Engineer: How can a nanobody grip a surface that mixes charged side chains, which are costly to strip of water, with oily and aromatic ones? The target is nucleoside-diphosphate kinase from Aphidius gifuensis.

Target sequence: MAENGKMTVSENNNKEKTLIMVKPDGVQRGLVGKIIQRYEEKGFKLVAIKMVWPTEELVKKHYAYHSEQPFFPALVKYICSGPVVAMVWEGFNAVKTGRIMLGTHTDFAPGTIRGDFCAHQIEKNITHGSHDLEAAKMEIKLWFSDKEIMNWTSWAEKWIYQ

Starting nanobody: EVQLVESGGGLVQPGGSLRLSCAASGGTLSSFLVGWFRQAPGKEREFVAAIIVVFGITAYADSVKGRFTISADNSKNTAYLQMNSLKPEDTAVYYCAKDLEERDIDWGQGTLVTVSS

Modelled complex:
């Protein structure tokens, strides 16, 4: 078990990790604190956070899925246009729930981050959340070293997961 | 819920022009990366043009550079594809999409462009 389950992604649902990132437009709008608040209110544990001005190399790896698309250079330029805030959140079903909380570009439901902040302003797509568990594992390793991931125990854990 | 509806297709002679529109309903076209793709009969869907709306940065497929222009008007929730000097090879169903950096792209029904005599 330990040999195969030693990755930063949890071997049980309560330890599952996802990458949540505030994109340059979300940072410029001052939404970082509001987004953090949403994830803490849901009961997720913050295990890594940093503000970084991404390099082109980093962004190209993050969006490698689109590397053959003609719009890829423009996408890289956008994400590199200013600082982002990368975060790792841990908790039950964090990948799926984390994406539901963001809302998708086709489901801007009230109560989601995109629905609440994009519906009021000329802004949208202010965040990134890992698409699935495989993407979460790859993205976390890309944006964070192992030592930047904090293995701490929240005293609230027994109230959230009892 | 945001829905994208393409319009402006039709029959046009070679050398002619058409302007396609992609309108957002039920929300805003407040995407950072909006694009047009096309699919000719028997072929795979291919990229045509994209715009990063906030910065006005555009990208085009080589086959359409100099002839097609993508733009967006957030006040009208509309993206446009101006197609000039049309060729029979441009005959296809044209689709718009927003948030192209995402893995989940919802396509509309498209609008048919036919370039022939």

Analyst: It has to repay the lost water with matching shape and chemistry. Every structure and binding outcome here is computed, not measured. Numbering runs sequentially along each chain, without an antibody scheme.

Engineer: What does Val54→Glu + Glu102→Tyr do in the binder's CDR2 and CDR3 loops?

Analyst: The starting template has no reliable pose, so its contacts are unknown. Computed binding holds level. Tyr102 meets target Lys124 and hydrogen-bonds to target Thr127's backbone, while Glu54 sits near target Asp25, a repulsion that may offset any gain.

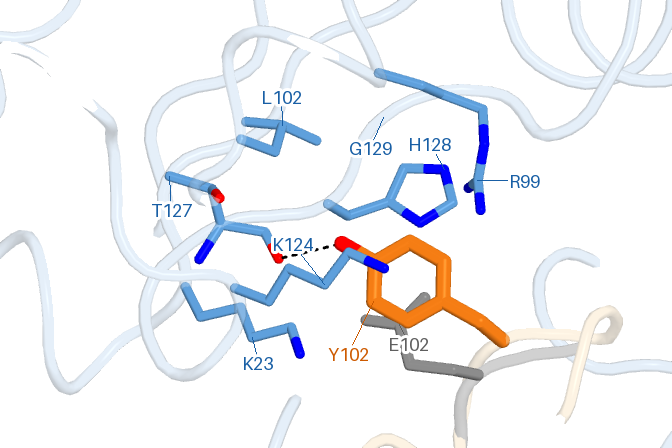
Glu102→Tyr near target Lys124 and Thr127, with the old side chain gray, the new orange and target residues blue. Dashes in these pictures mark polar contacts in a single prediction; some don't hold up in repeat predictions, and the text doesn't count them.

Engineer: And Glu101→Asp, in CDR3?

Analyst: Predicted binding is about the same. The shorter acid forms a salt bridge with target Lys23, rests against target Tyr63 and Leu75, and makes a backbone hydrogen bond to target Tyr65, with no evident advantage.

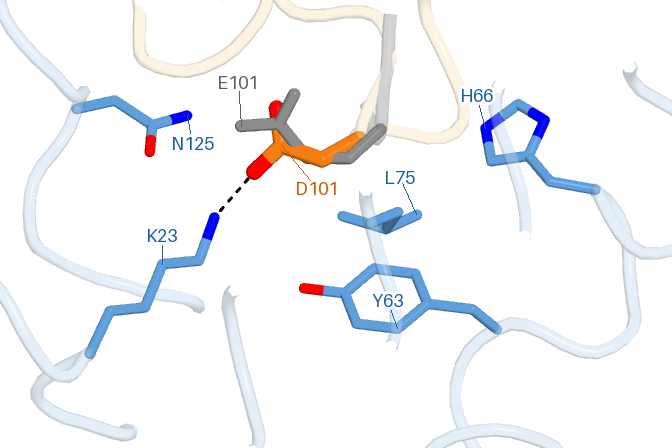
Glu101→Asp among target Lys23, Tyr63 and Leu75.

Engineer: What about Leu33→Ile + Ile52→Arg, in CDR1 and CDR2?

Analyst: Computed binding goes down. No dependable pose emerges to explain why.

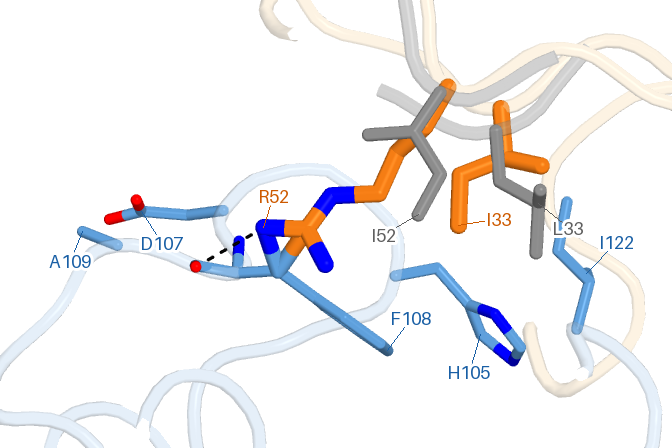
Leu33→Ile + Ile52→Arg near target Phe108 and Ile122, with the old binder overlaid on the new pose.

Engineer: Ser30→Gly + Glu101→Asp, pairing a CDR1 change with the shorter acid?

Analyst: The prediction hardly moves. Asp101 again pairs with target Lys23, and Gly30 finds no lasting partner.

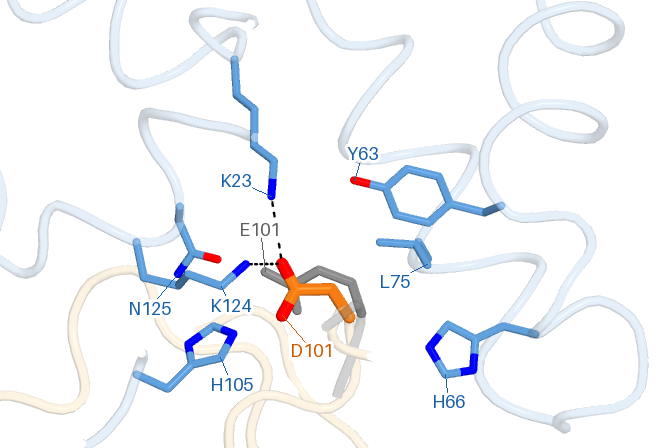
Glu101→Asp beside target Lys23, His66 and Leu75.

Engineer: How does Ser31→Gln + Asp99→Tyr fare, in CDR1 and CDR3?

Analyst: It comes out behind in the prediction, with a pose too uncertain to suggest a cause.

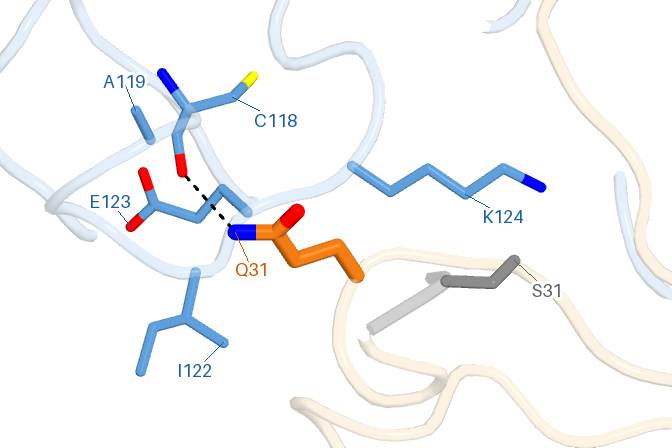
Ser31→Gln near target Ile122, Glu123 and Lys124, with the old binder overlaid on the new pose.

Engineer: And Phe55→Val, in CDR2?

Analyst: This step is predicted to strengthen binding and becomes the template. The binder now adopts a clear pose, with Val55 against target Tyr78. The smaller hydrophobic group may fit where a ring cannot.

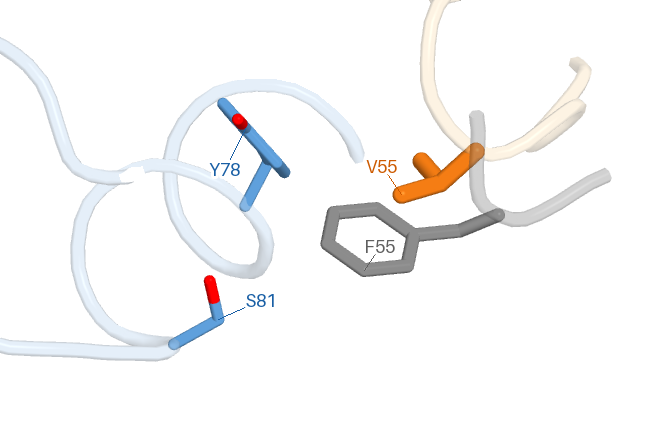
Phe55→Val beside target Tyr78 and Ser81.

Engineer: What happens with Glu101→Pro?

Analyst: Glu101 pairs with target Lys23, lies against target Tyr63 and Leu75, and hydrogen-bonds to target Tyr65, His66 and Asn125. The change is predicted to weaken binding. Proline keeps only His66 and Leu75, and the pose shifts, handing Lys23 to binder Glu102. That substitute pairing apparently falls short.

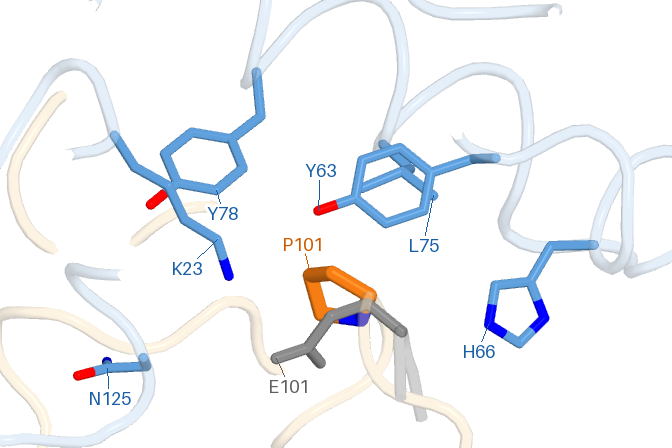
Glu101→Pro among target Lys23, His66 and Leu75.

Engineer: And Ser30→Thr + Asp99→Leu + Glu101→Thr?

Analyst: Ser30 contacts target Phe108 and Ile122, while the acids pair with target Lys124 and Lys23. Computed binding goes down sharply, and the pose becomes uncertain. Losing both salt bridges is a plausible cause, though no change is isolated.

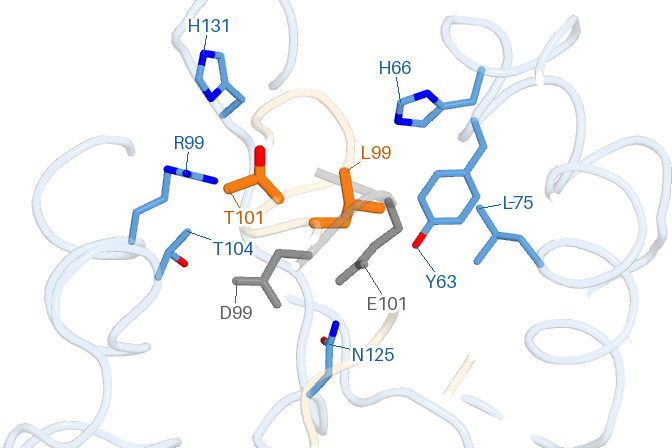
Asp99→Leu + Glu101→Thr near target Tyr63, His66 and Arg99, with the variant overlaid on the template's pose.

Engineer: What about Val54→Arg?

Analyst: Val54 lies against target Tyr78 and Glu123. Arginine is predicted to diminish binding and leaves no trustworthy pose. A long, charged side chain may be hard to accommodate here.

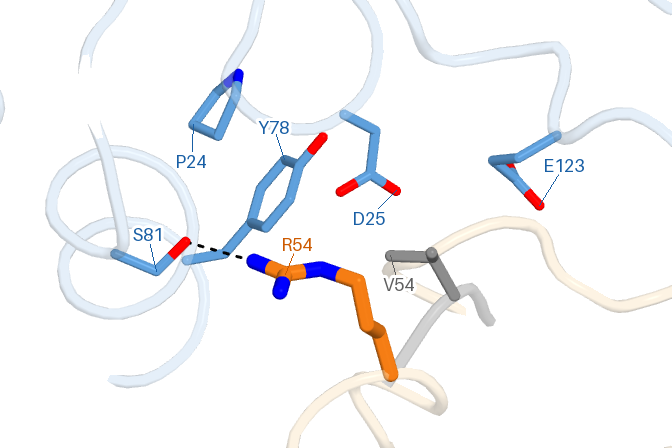
Val54→Arg near target Asp25, Tyr78 and Glu123.

Engineer: Leu29→Phe + Phe32→Lys + Arg103→Tyr, across CDR1 and CDR3?

Analyst: Leu29 grazes target Ile122, Phe32 covers target Leu75 and Tyr78, and Arg103 lies along target Tyr65 and His131. The variant comes out far behind in the prediction, without a settled pose. Placing lysine's charge on a hydrophobic patch could contribute, as could either other change.

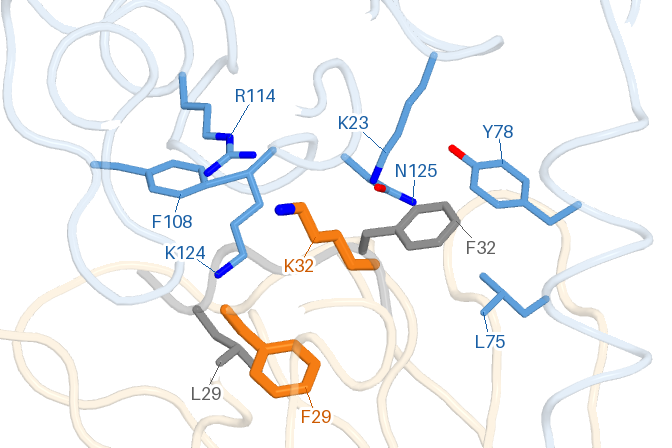
Leu29→Phe + Phe32→Lys near target Leu75, Tyr78 and Phe108.

Engineer: What does Glu101→Arg do?

Analyst: It replaces the partner of target Lys23. Computed binding goes down steeply, and no reliable pose remains. The likely reason is that an attraction becomes a repulsion between positive charges.

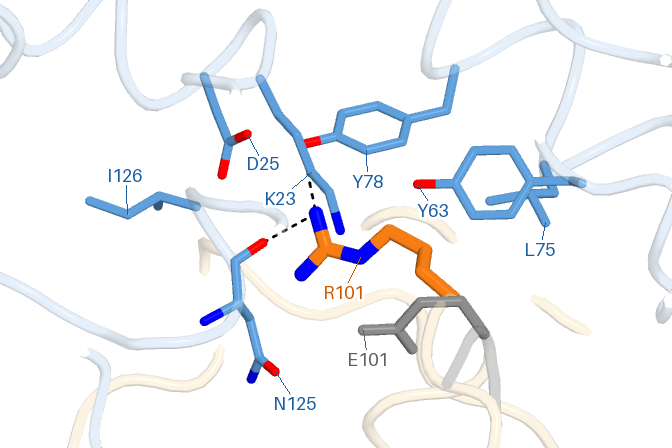
Glu101→Arg among target Lys23, Tyr63 and Leu75.

Engineer: And Ser31→Gly + Leu33→Met?

Analyst: Ser31 brushes target Ile122, Glu123 and Lys124, and Leu33 rests on target Phe71. The pair is predicted to boost binding and becomes the template. Met33 reaches both target Phe71 and Leu75, while Gly31 skims target Asn125 in a shifted pose. Flexible methionine may fill the hydrophobic patch better, but glycine could also help the loop settle.

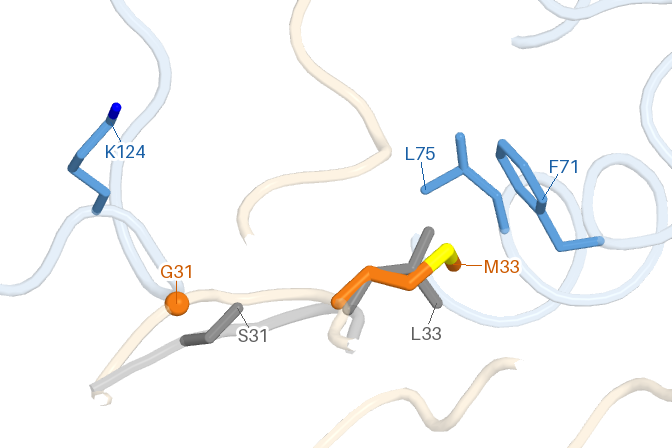
Ser31→Gly + Leu33→Met with target Phe71, Leu75 and Lys124.

Engineer: How about Phe32→Ala + Glu101→Asp + Glu102→Asp?

Analyst: Phe32 touches target Leu75, Tyr78 and Asn125. Glu101 pairs with target Lys23, and Glu102 pairs with target Arg99 while touching target His66 and Lys124. Computed binding goes up, and all three changes enter the template. Both salt bridges survive, though Asp102 leaves Lys124 and Ala32 retains only Asn125. The pose shifts, bringing binder Thr28 onto target Gln121 and letting binder Thr28 and Lys98 hydrogen-bond to target Asn125. Smaller side chains may allow a closer approach, but the credit belongs to the set.

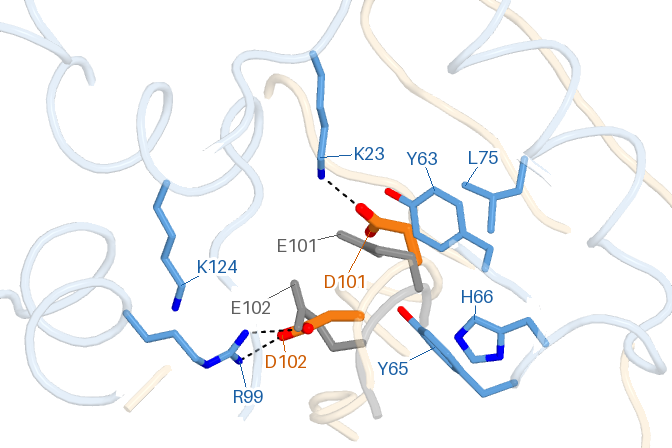
Glu101→Asp + Glu102→Asp with target Lys23, His66 and Arg99.

Engineer: And Gly26→Met + Leu100→Trp + Asp101→Glu?

Analyst: In CDR1, Gly26 just reaches target Gln121. In CDR3, Leu100 contacts target His66 and Phe71, and Asp101 holds target Lys23. This step comes out behind in the prediction. Met26 has no stable contact, Trp100 keeps Phe71 but loses the backbone hydrogen bond to His66, and Glu101 keeps Lys23. Added bulk may explain a shift that lifts binder Thr28 off Gln121.

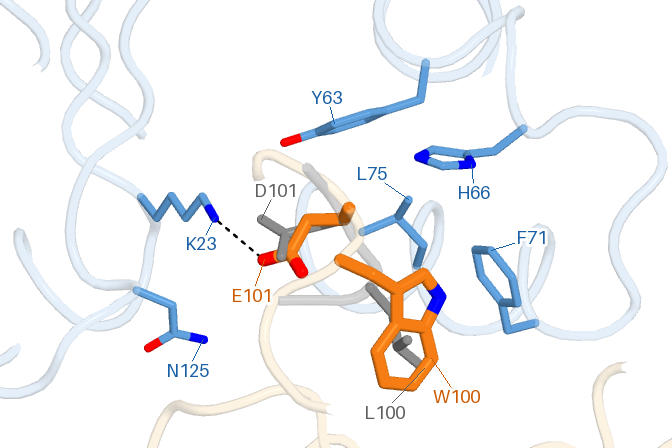
Leu100→Trp + Asp101→Glu with target Lys23, His66 and Phe71.

Engineer: What about Val54→Gly?

Analyst: Val54 now sits against target Asp25. Glycine comes out ahead in the prediction and is kept. It makes no persistent contact itself, but binder Val55 takes over Asp25, binder Asp101 gains a backbone hydrogen bond to target His66, and binder Lys98 escapes the like charge of target Lys124. Removing the side chain probably lets the loops settle.

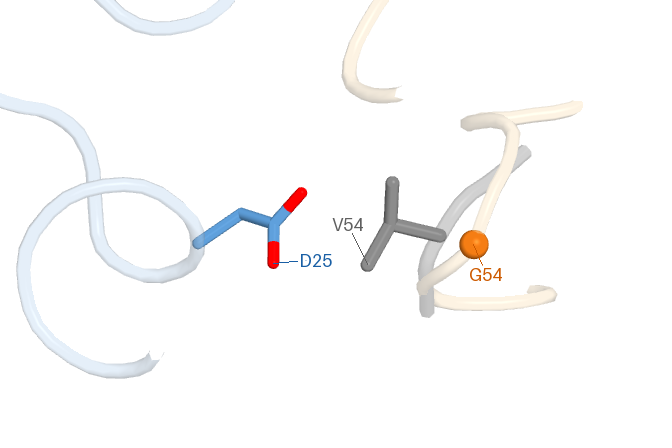
Val54→Gly beside target Asp25.

Engineer: Which design is best overall?

Analyst: The one carrying Ser31→Gly + Phe32→Ala + Leu33→Met + Val54→Gly + Phe55→Val + Glu101→Asp + Glu102→Asp. It comes out far ahead of the start in the prediction, with a confidently modelled interface.

Its sequence: EVQLVESGGGLVQPGGSLRLSCAASGGTLSGAMVGWFRQAPGKEREFVAAIIVGVGITAYADSVKGRFTISADNSKNTAYLQMNSLKPEDTAVYYCAKDLDDRDIDWGQGTLVTVSS

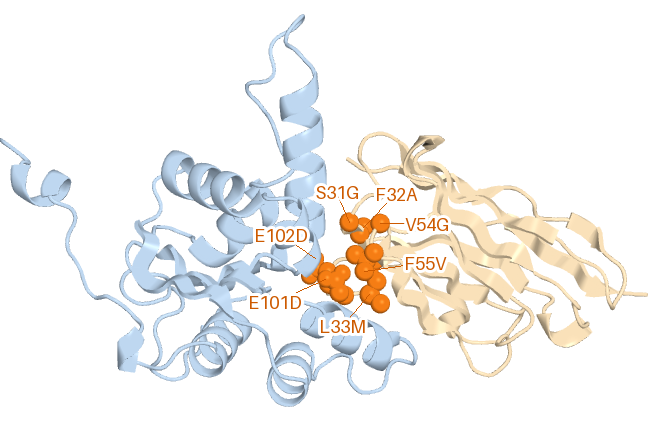
The final complex, with the target pale blue, the binder pale orange and changed side chains as orange spheres.

Engineer: So what does this target want from a binder?

Analyst: The predictions favor an acidic CDR3, with binder Asp101 facing target Lys23 and binder Asp102 and Asp104 facing target Arg99. They also favor hydrophobic cover: binder Met33, Leu100 and framework Phe47 on target Phe71, and binder Ile52, Val55 and Ile57 on target Tyr78. Binder Thr28, Ser30 and Lys98 add hydrogen bonds to target Asn125.

Smaller residues are preferred at binder positions 54 and 55, and possibly at 31 and 32, where the evidence comes only from combined changes. The predictions argue against arginine or proline at 101 and arginine at 54, and more tentatively against replacing binder Asp99, putting lysine at 32 or enlarging 100.